Designing a minibinder for a Metallosphaera signal-transduction protein

The target is a signal-transduction protein from Metallosphaera, or possibly one domain of it: MNVGQLVSKKIVTLSASSSVREAAKTMRENDVSSVLLVGEKGEIRAIVTERDVTRAVAEGLDYSIPAVKIGMSPVISVDRNLSVLEALEIMGEKRIRHVLVKDGDKPIGVVSLREMANALSLLAFAETSY

The starting binder has 87 residues: DDEEEEEEEEDEDEEERAERRIFKKMFRFIIALIEFDEETDIEEARRMGEEIKEEVKRSRNKKIKEIMRLMEEIFKFLLQDAEDDDQ

Co-folded model of the target and the binder:
């Protein structure tokens, strides 16, 4: 099983100049736990997660500041053909819960630790099969 | 001669049964990890993982050992979140 097989939601992006409030609203409206922040040329600059927003609130940060200031940069990416097991190792080593999945140079989605864990449960279940 | 073949076949069947039992425990543990939250009994989850780890030590199956290592990485991540959220 590879990470490309786990990509199920379209990429959700927002301008890198967008505020923390806009990032949070976009996450809720699209039912996602992260958004990619892009520059004027469409280049991916950062990823902002629900955990980043929660931390910002806990630290008393102004919701109107640019979301790029609370996000992670650079965005850690993996090729679509990388195995789920290898992806989990990278996520553990980098202490991240989301990875950008690419097909060559083309971003195709973001996959979360929860989606990786679900994939591992399916592997374990298949090995118990009848 | 036939007894030797039957003994080897029986040993492999027992090994396969043991492996299926380990995989079933792994599946249940991973589901518990996926559902991990503030109300999770962390000590029960730790005991589940330790029980599986001891059985995995006896296995010759490399896939079982690999899955176990990755389960431990996921659990370590979830414990970090629980500690951070408790502040």
């Amino acid at each position: 099983m590879n990470v490309g097989q786990l990509v199920s939601k379209k990429i959700v992006t927002l301008s890198a100049s967008s505020s923390v409030r806009e990032a949070a609203k976009t996450m809720r409206e699209n039912d996602v736990s992260s958004v990619l922040l892009v520059g004027e040329k469409g280049e991916i600059r950062a990823i902002v997660t629900e955990r980043d927003v929660t931390r910002a609130v806990a630290e008393g940060l102004d919701y109107s500041i640019p979301a790029v200031k609370i996000g992670m940069s650079p965005v850690i990416s993996v090729d679509r053909n990388l195995s789920v097991l290898e992806a989990l190792e990278i996520m553990g080593e980098k202490r991240i819960r989301h990875v950008l999945v690419k097909d060559g140079d083309k971003p195709i989605g973001v996959v979360s630790l929860r989606e990786m864990a679900n994939a591992l449960s399916l592997l374990a279940f298949a090995e118990t099969s009848y | 001669d036939d007894e030797e073949e039957e003994e080897e076949e029986e040993d492999e069947d027992e090994e396969e049964r043991a492996e299926r039992r380990i995989f079933k425990k792994m599946f249940r543990f991973i589901i518990a990890l996926i559902e991990f939250d503030e109300e999770t009994d962390i000590e029960e989850a730790r005991r589940m993982g330790e029980e599986i780890k001891e059985e995995v030590k006896r296995s010759r199956n490399k896939k079982i050992k690999e899955i176990m290592r990755l389960m431990e990485e996921i659990f370590k991540f979830l414990l970090q979140d629980a500690e951070d959220d408790d502040q």

The site is mostly helical. Binder helix 1 lies along the target stretch from Arg114 to Thr128. Binder helix 3 covers a largely nonpolar patch around target Leu85, Leu88 and Leu113, and its Asp81 and Asp84 form salt bridges with target Arg51. All structures and binding outcomes here are computer predictions, not measurements. Each round makes substitutions in the best design so far and is judged against it.

Round 1. Binder Phe23 rests against target Glu127, while Glu66 only grazes target Leu85. What's the binding verdict on Phe23→Tyr/Glu66→Leu? Prediction: indifferent, with no real change. Tyr23 keeps the Glu127 contact, probably because it retains the aromatic ring, and Leu66 finds no steady partner. Neither is kept.

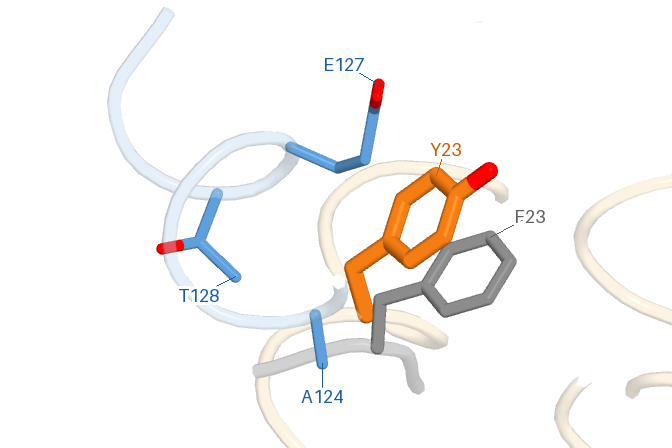
Phe23→Tyr beside target Ala124, Glu127 and Thr128, with the old side chain gray, the new one orange and target residues blue. Throughout, dashed lines are the polar contacts of just the one model drawn; the text counts only contacts that most of the models share.

Round 2. On binder helix 3, Lys63 brushes target Glu127, Arg69 has no steady contact, and Leu70 sits against target Leu85 and Leu88. Would Lys63→Arg/Arg69→His/Leu70→Tyr be preferred for engaging the target? Prediction: no, the starting design binds better. The variant cannot be placed with confidence. A bulky tyrosine may fit poorly among the leucines, but any of the substitutions could be responsible.

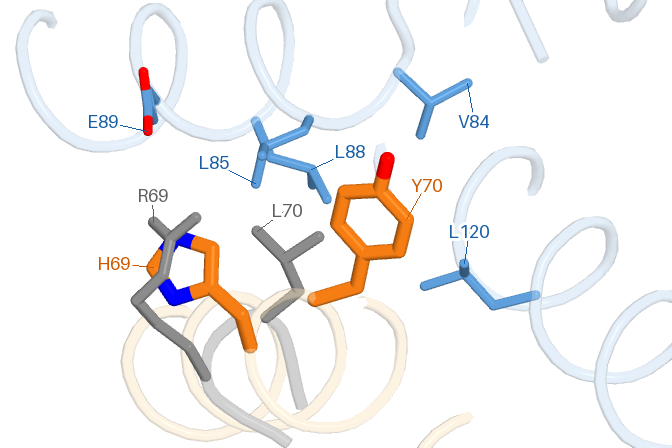
Leu70→Tyr/Arg69→His near target Leu85, Leu88 and Glu89.

Round 3. Binder Ile30, on helix 1, nestles against target Leu120 and Ser121. Is Ile30→Val a gain-of-affinity substitution? Prediction: no, affinity is essentially unchanged. Val30 keeps those neighbors and also meets Ala117; elsewhere, binder Phe23 reaches target Ala124 and binder Asp85 pairs with target Arg51. A slightly smaller branched hydrocarbon apparently serves equally well. Ile30 stays.

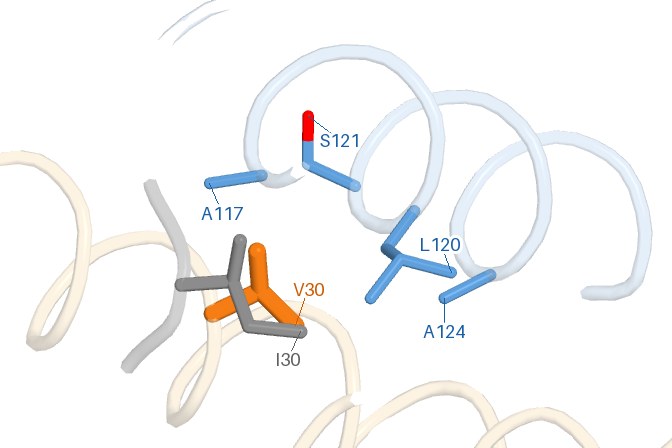
Ile30→Val among target Ala117, Leu120, Ser121 and Ala124.

Round 4. Binder Phe27 lies against target Ser121 and Phe125, one turn from Ile30 and its contacts with Leu120 and Ser121. What's the verdict on Phe27→Tyr/Ile30→Gln? Prediction: unfavorable, with weaker binding. No reliable pose emerges. Burying glutamine's polar amide beside a leucine could be costly, although the tyrosine may also contribute.

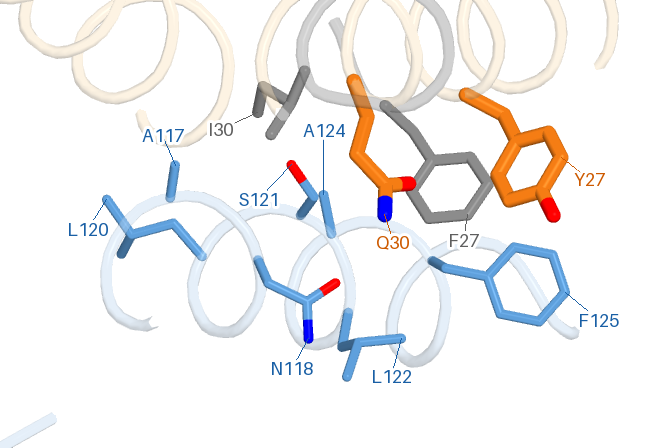
Ile30→Gln/Phe27→Tyr facing target Leu120, Ser121 and Phe125.

Round 5. Would Phe27→Asn/Glu66→Met be preferred, giving up the ring against target Ser121 and Phe125 and the light touch on target Leu85? Prediction: no, neither design binds better. Asn27 hydrogen-bonds to Ser121, which may offset the lost packing, while Met66 makes no lasting contact. Position 27 seems not to require a ring. The starting design stands.

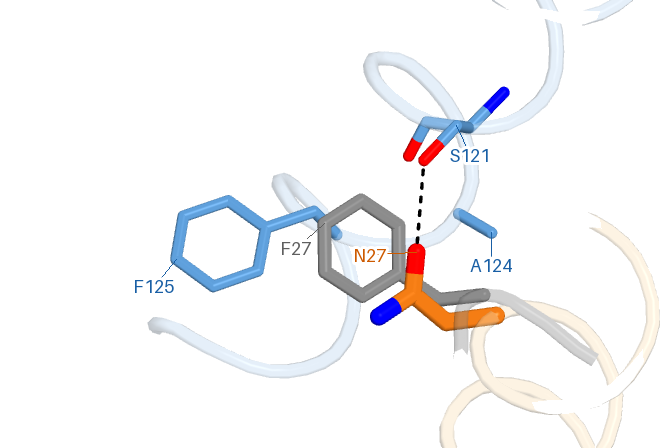
Phe27→Asn near target Ser121, Ala124 and Phe125.

Round 6. Binder Ile30 contacts target Leu120 and Ser121, and Met71, on helix 3, just reaches the same leucine. Does Ile30→Phe/Met71→Phe gain affinity? Prediction: no, it reduces affinity. The modelled placement becomes uncertain. Adding two rings around one target leucine may crowd the interface, though their effects cannot be separated.

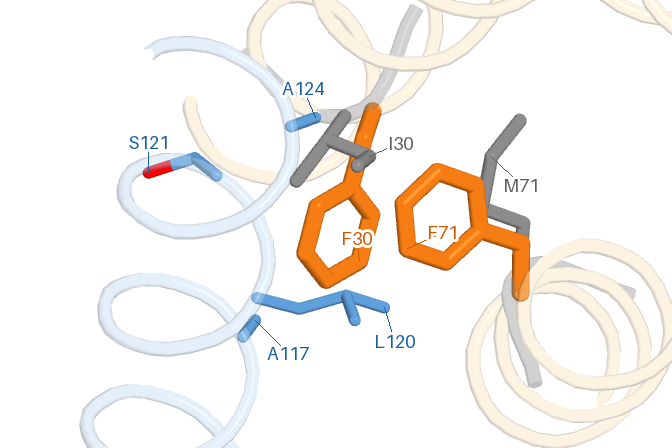
Ile30→Phe/Met71→Phe, laid onto the earlier design's pose, near target Ala117, Leu120 and Ser121.

Round 7. Besides Ile30 at target Leu120 and Ser121, and Lys63 skimming target Glu127, this round alters binder Phe77, which covers target Met91, Gly92, Arg95 and Leu113. What's the verdict on Ile30→Pro/Lys63→Val/Phe77→Gly? Prediction: unfavorable, with weaker binding. There is no trustworthy pose to inspect. Proline tends to break helices and glycine removes a side chain, so there are several plausible causes.

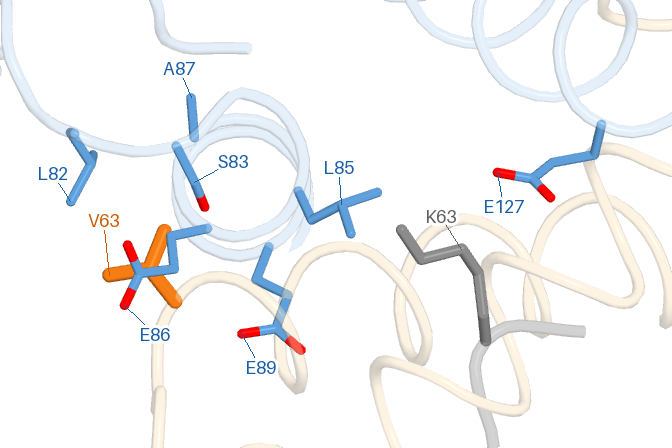
Lys63→Val, laid onto the earlier design's pose, with target Leu85, Glu86, Glu89 and Glu127.

Round 8. Binder Phe23 leans on target Glu127, and Lys63 lightly touches that residue too. Would Phe23→Leu/Lys63→Glu be preferred? Prediction: no, the best design so far binds better. The variant has no dependable docking position. Glu63 could repel Glu127, or leucine could be a poor stand-in for the ring.

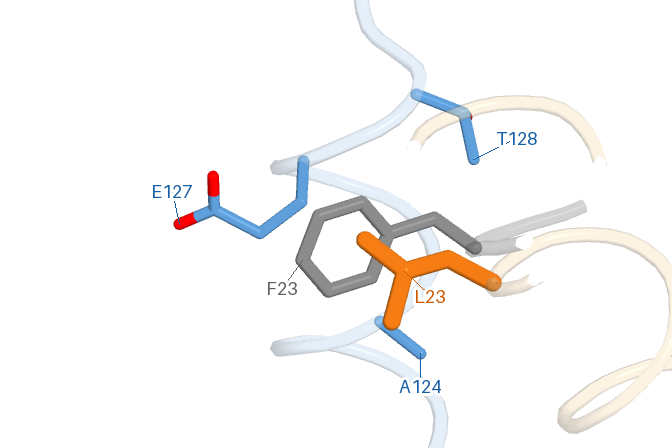
Phe23→Leu, laid onto the earlier design's pose, beside target Ala124, Glu127 and Thr128.

Round 9. Binder Glu12 lies in the acidic opening stretch of helix 1, without steady target contact. Is Glu12→Leu a gain-of-affinity substitution? Prediction: yes, affinity improves, and Leu12 is carried forward. It has no steady partner either, although binder Ile67 now meets target Leu123. The contacts do not clearly explain the gain; easing charge repulsion within the helix is one possibility.

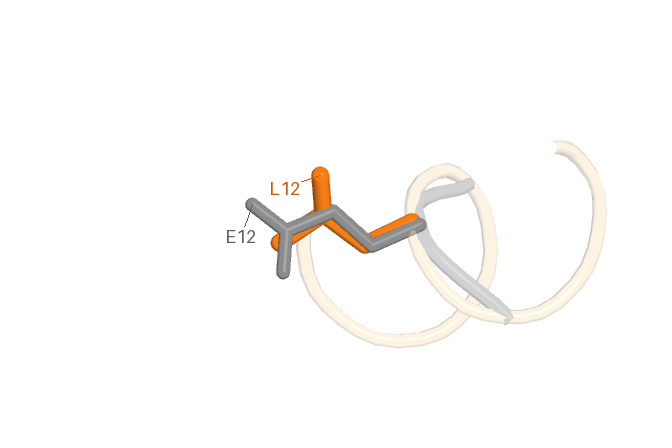
Glu12→Leu, with the old binder laid onto the new pose and no target residue close enough to draw.

Round 10. On binder helix 1, Ile31 grazes target Ser121 and Glu35 makes no regular contact. What's the verdict on Ile31→Phe/Glu35→Asp? Prediction: strongly unfavorable, with much weaker binding. The binder cannot be positioned reliably. The ring may be too large, and aspartate suits helices less than glutamate, but this pair alone cannot distinguish those explanations.

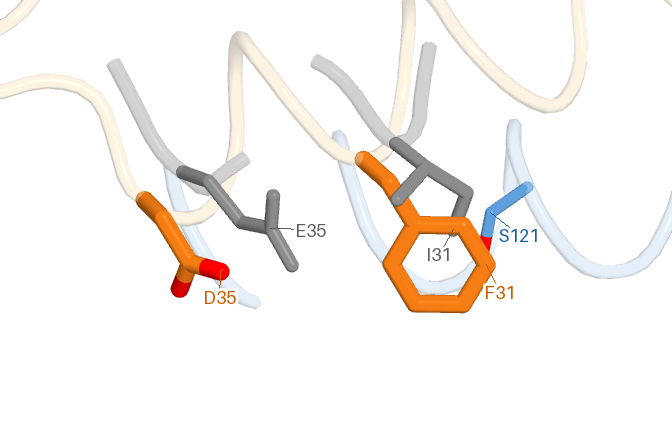
Ile31→Phe/Glu35→Asp with target Ser121.

Round 11. Binder Met26, also on helix 1, makes only glancing contact with target Ala124. Would Met26→Phe be preferred? Prediction: no, the best design so far binds far better. Phe26 finds no steady partner, and binder Phe23, Lys24 and Ile30 lose their contacts with target Glu127, Thr128 and Leu120, respectively. Binder Arg20 gains a hydrogen bond to the Thr128 backbone, and Ile34 settles against target Arg114. The rigid ring probably displaces the helix.

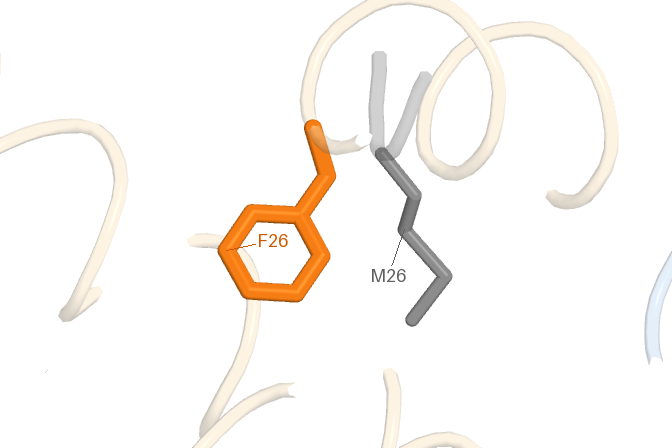
Met26→Phe, with the old binder laid onto the new pose and no target residue near enough to show.

Round 12. Binder Gly49 sits in helix 2, with no steady target contact. Does Gly49→Leu gain affinity? Prediction: no, affinity stays about the same. Leu49 does not engage the target either, which likely explains the indifference. Gly49 stays.

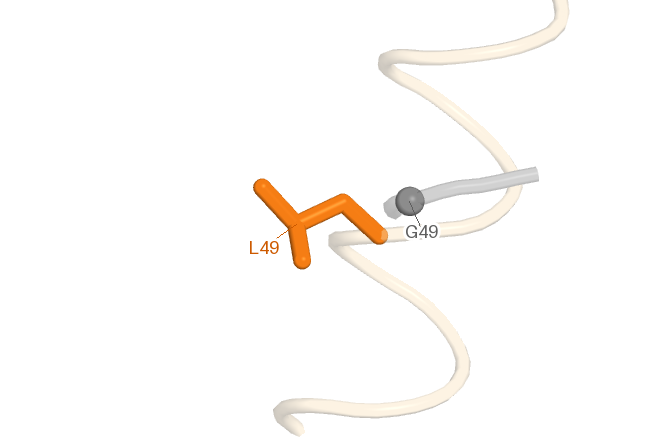
Gly49→Leu, with no target residue within drawing range.

Round 13. What's the verdict on Ile31→Phe alone, replacing the binder side chain that brushes target Ser121? Prediction: strongly unfavorable, with much weaker binding. Again the pose is unresolved. This substitution is therefore enough to account for round 10, and it suggests that even a lightly contacting position can lack room for a ring.

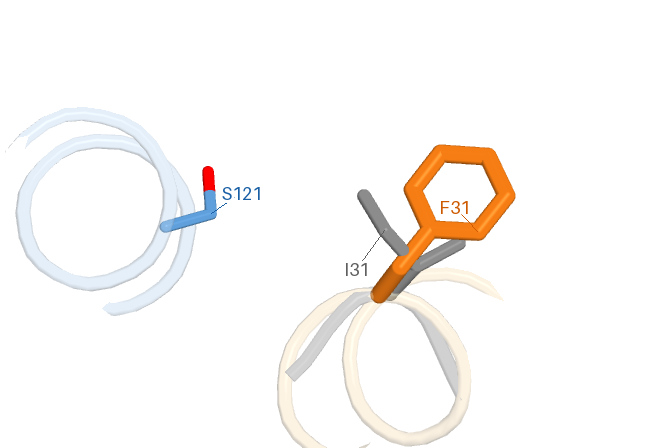
Ile31→Phe beside target Ser121.

Round 14. In the best design so far, binder Lys24 lies against target Thr128; Leu70 against Val84, Leu85 and Leu120; and Phe77 against Met91, Gly92, Ile96, Arg97 and Leu113. Would Lys24→Gly/Leu70→Gly/Phe77→Thr be preferred? Prediction: yes, it binds better, and all three are kept. The glycines only skim the target, while Thr77 hydrogen-bonds to the Gly92 backbone and touches Leu113. Binder Phe23, Ile30 and Ile34 add contacts with target Ala124, Ala117 and Arg114, respectively, and binder Glu73 loses Leu85. Less bulk may let the helices seat more closely, but no single substitution can take the credit.

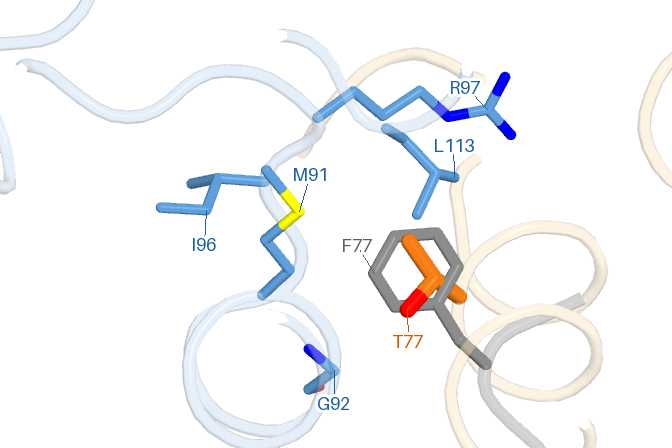
Phe77→Thr among target Met91, Gly92, Ile96, Arg97 and Leu113.

Round 15. Binder Glu73 rests on target Leu88 and Glu89, and Thr77 holds the Gly92 backbone and touches Leu113. Does Glu73→Leu/Thr77→Ile gain affinity? Prediction: yes, affinity improves, and both are carried forward. Leu73 keeps the same neighbors, while Ile77 gives up the hydrogen bond and fits against Leu88, Met91, Gly92 and Leu113. Binder Ile74 gains target Leu113, and Ile67 loses Leu120. The pair likely matches this greasy patch better and removes a negative charge beside Glu89.

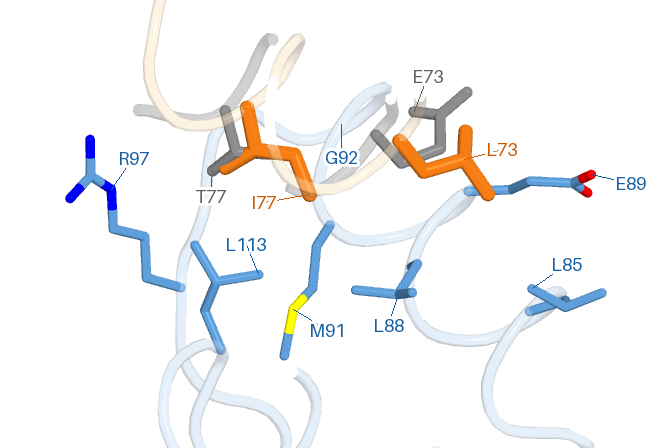
Thr77→Ile/Glu73→Leu facing target Leu88, Glu89, Met91, Gly92 and Leu113.

Round 16. Binder Asp37 occupies a loop and has no steady target contact. What's the verdict on Asp37→Glu? Prediction: unfavorable, with weaker binding, so Asp37 stays. Glu37 has no steady partner either, and the contacts offer no explanation. The shorter aspartate may better support the loop's shape.

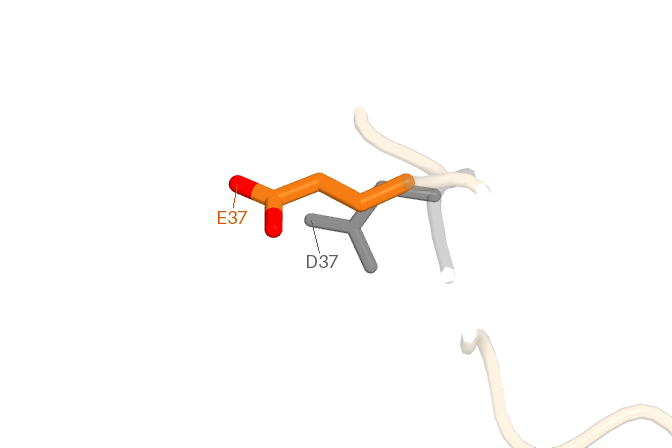
Asp37→Glu, with no target residue close enough to draw.

The best design overall comes from round 15 and carries Glu12→Leu/Lys24→Gly/Leu70→Gly/Glu73→Leu/Phe77→Ile. It has a confidently modelled interface and is predicted to bind far better than the start: DDEEEEEEEEDLDEEERAERRIFGKMFRFIIALIEFDEETDIEEARRMGEEIKEEVKRSRNKKIKEIMRGMELIFKILLQDAEDDDQ

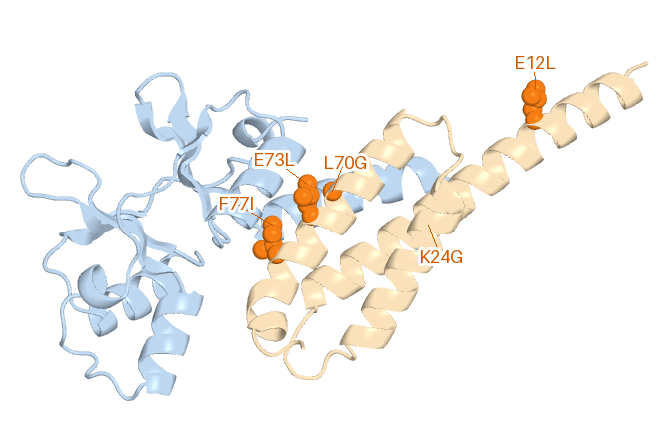
The whole final complex, with the target pale blue, the binder pale orange and side chains that differ from the start as orange spheres.

For this target, the predictions favor a nonpolar center built from medium-sized side chains. On binder helix 3, Leu73, Ile74, Ile77 and Leu78 together cover target Leu88, Met91 and Leu113, and Ile67 meets Leu123 and Ala124. On helix 1, isoleucine or valine at position 30 suits target Ala117, Leu120 and Ser121, while Ile34 adds packing and a backbone hydrogen bond to target Arg114. Binder Phe23 and Phe27 lie farther along that target helix, where tyrosine at 23 and asparagine at 27 also appear tolerable.

Around the edge, the favored design pairs opposite charges: binder Lys63 with target Glu127, Arg69 with Glu89, and Asp81 with Arg51. Binder Gln80 also hydrogen-bonds to the target's Gly92 backbone. Away from the interface, the predictions prefer leucine at binder position 12 and aspartate at 37.

The clearest thing to avoid is phenylalanine at binder position 26 or 31, each of which sharply weakens predicted binding by itself. Glutamine, phenylalanine or proline at 30, tyrosine at 70, and replacements for Lys63 also look risky, though these were tried only in combinations, as were the retained glycines at 24 and 70.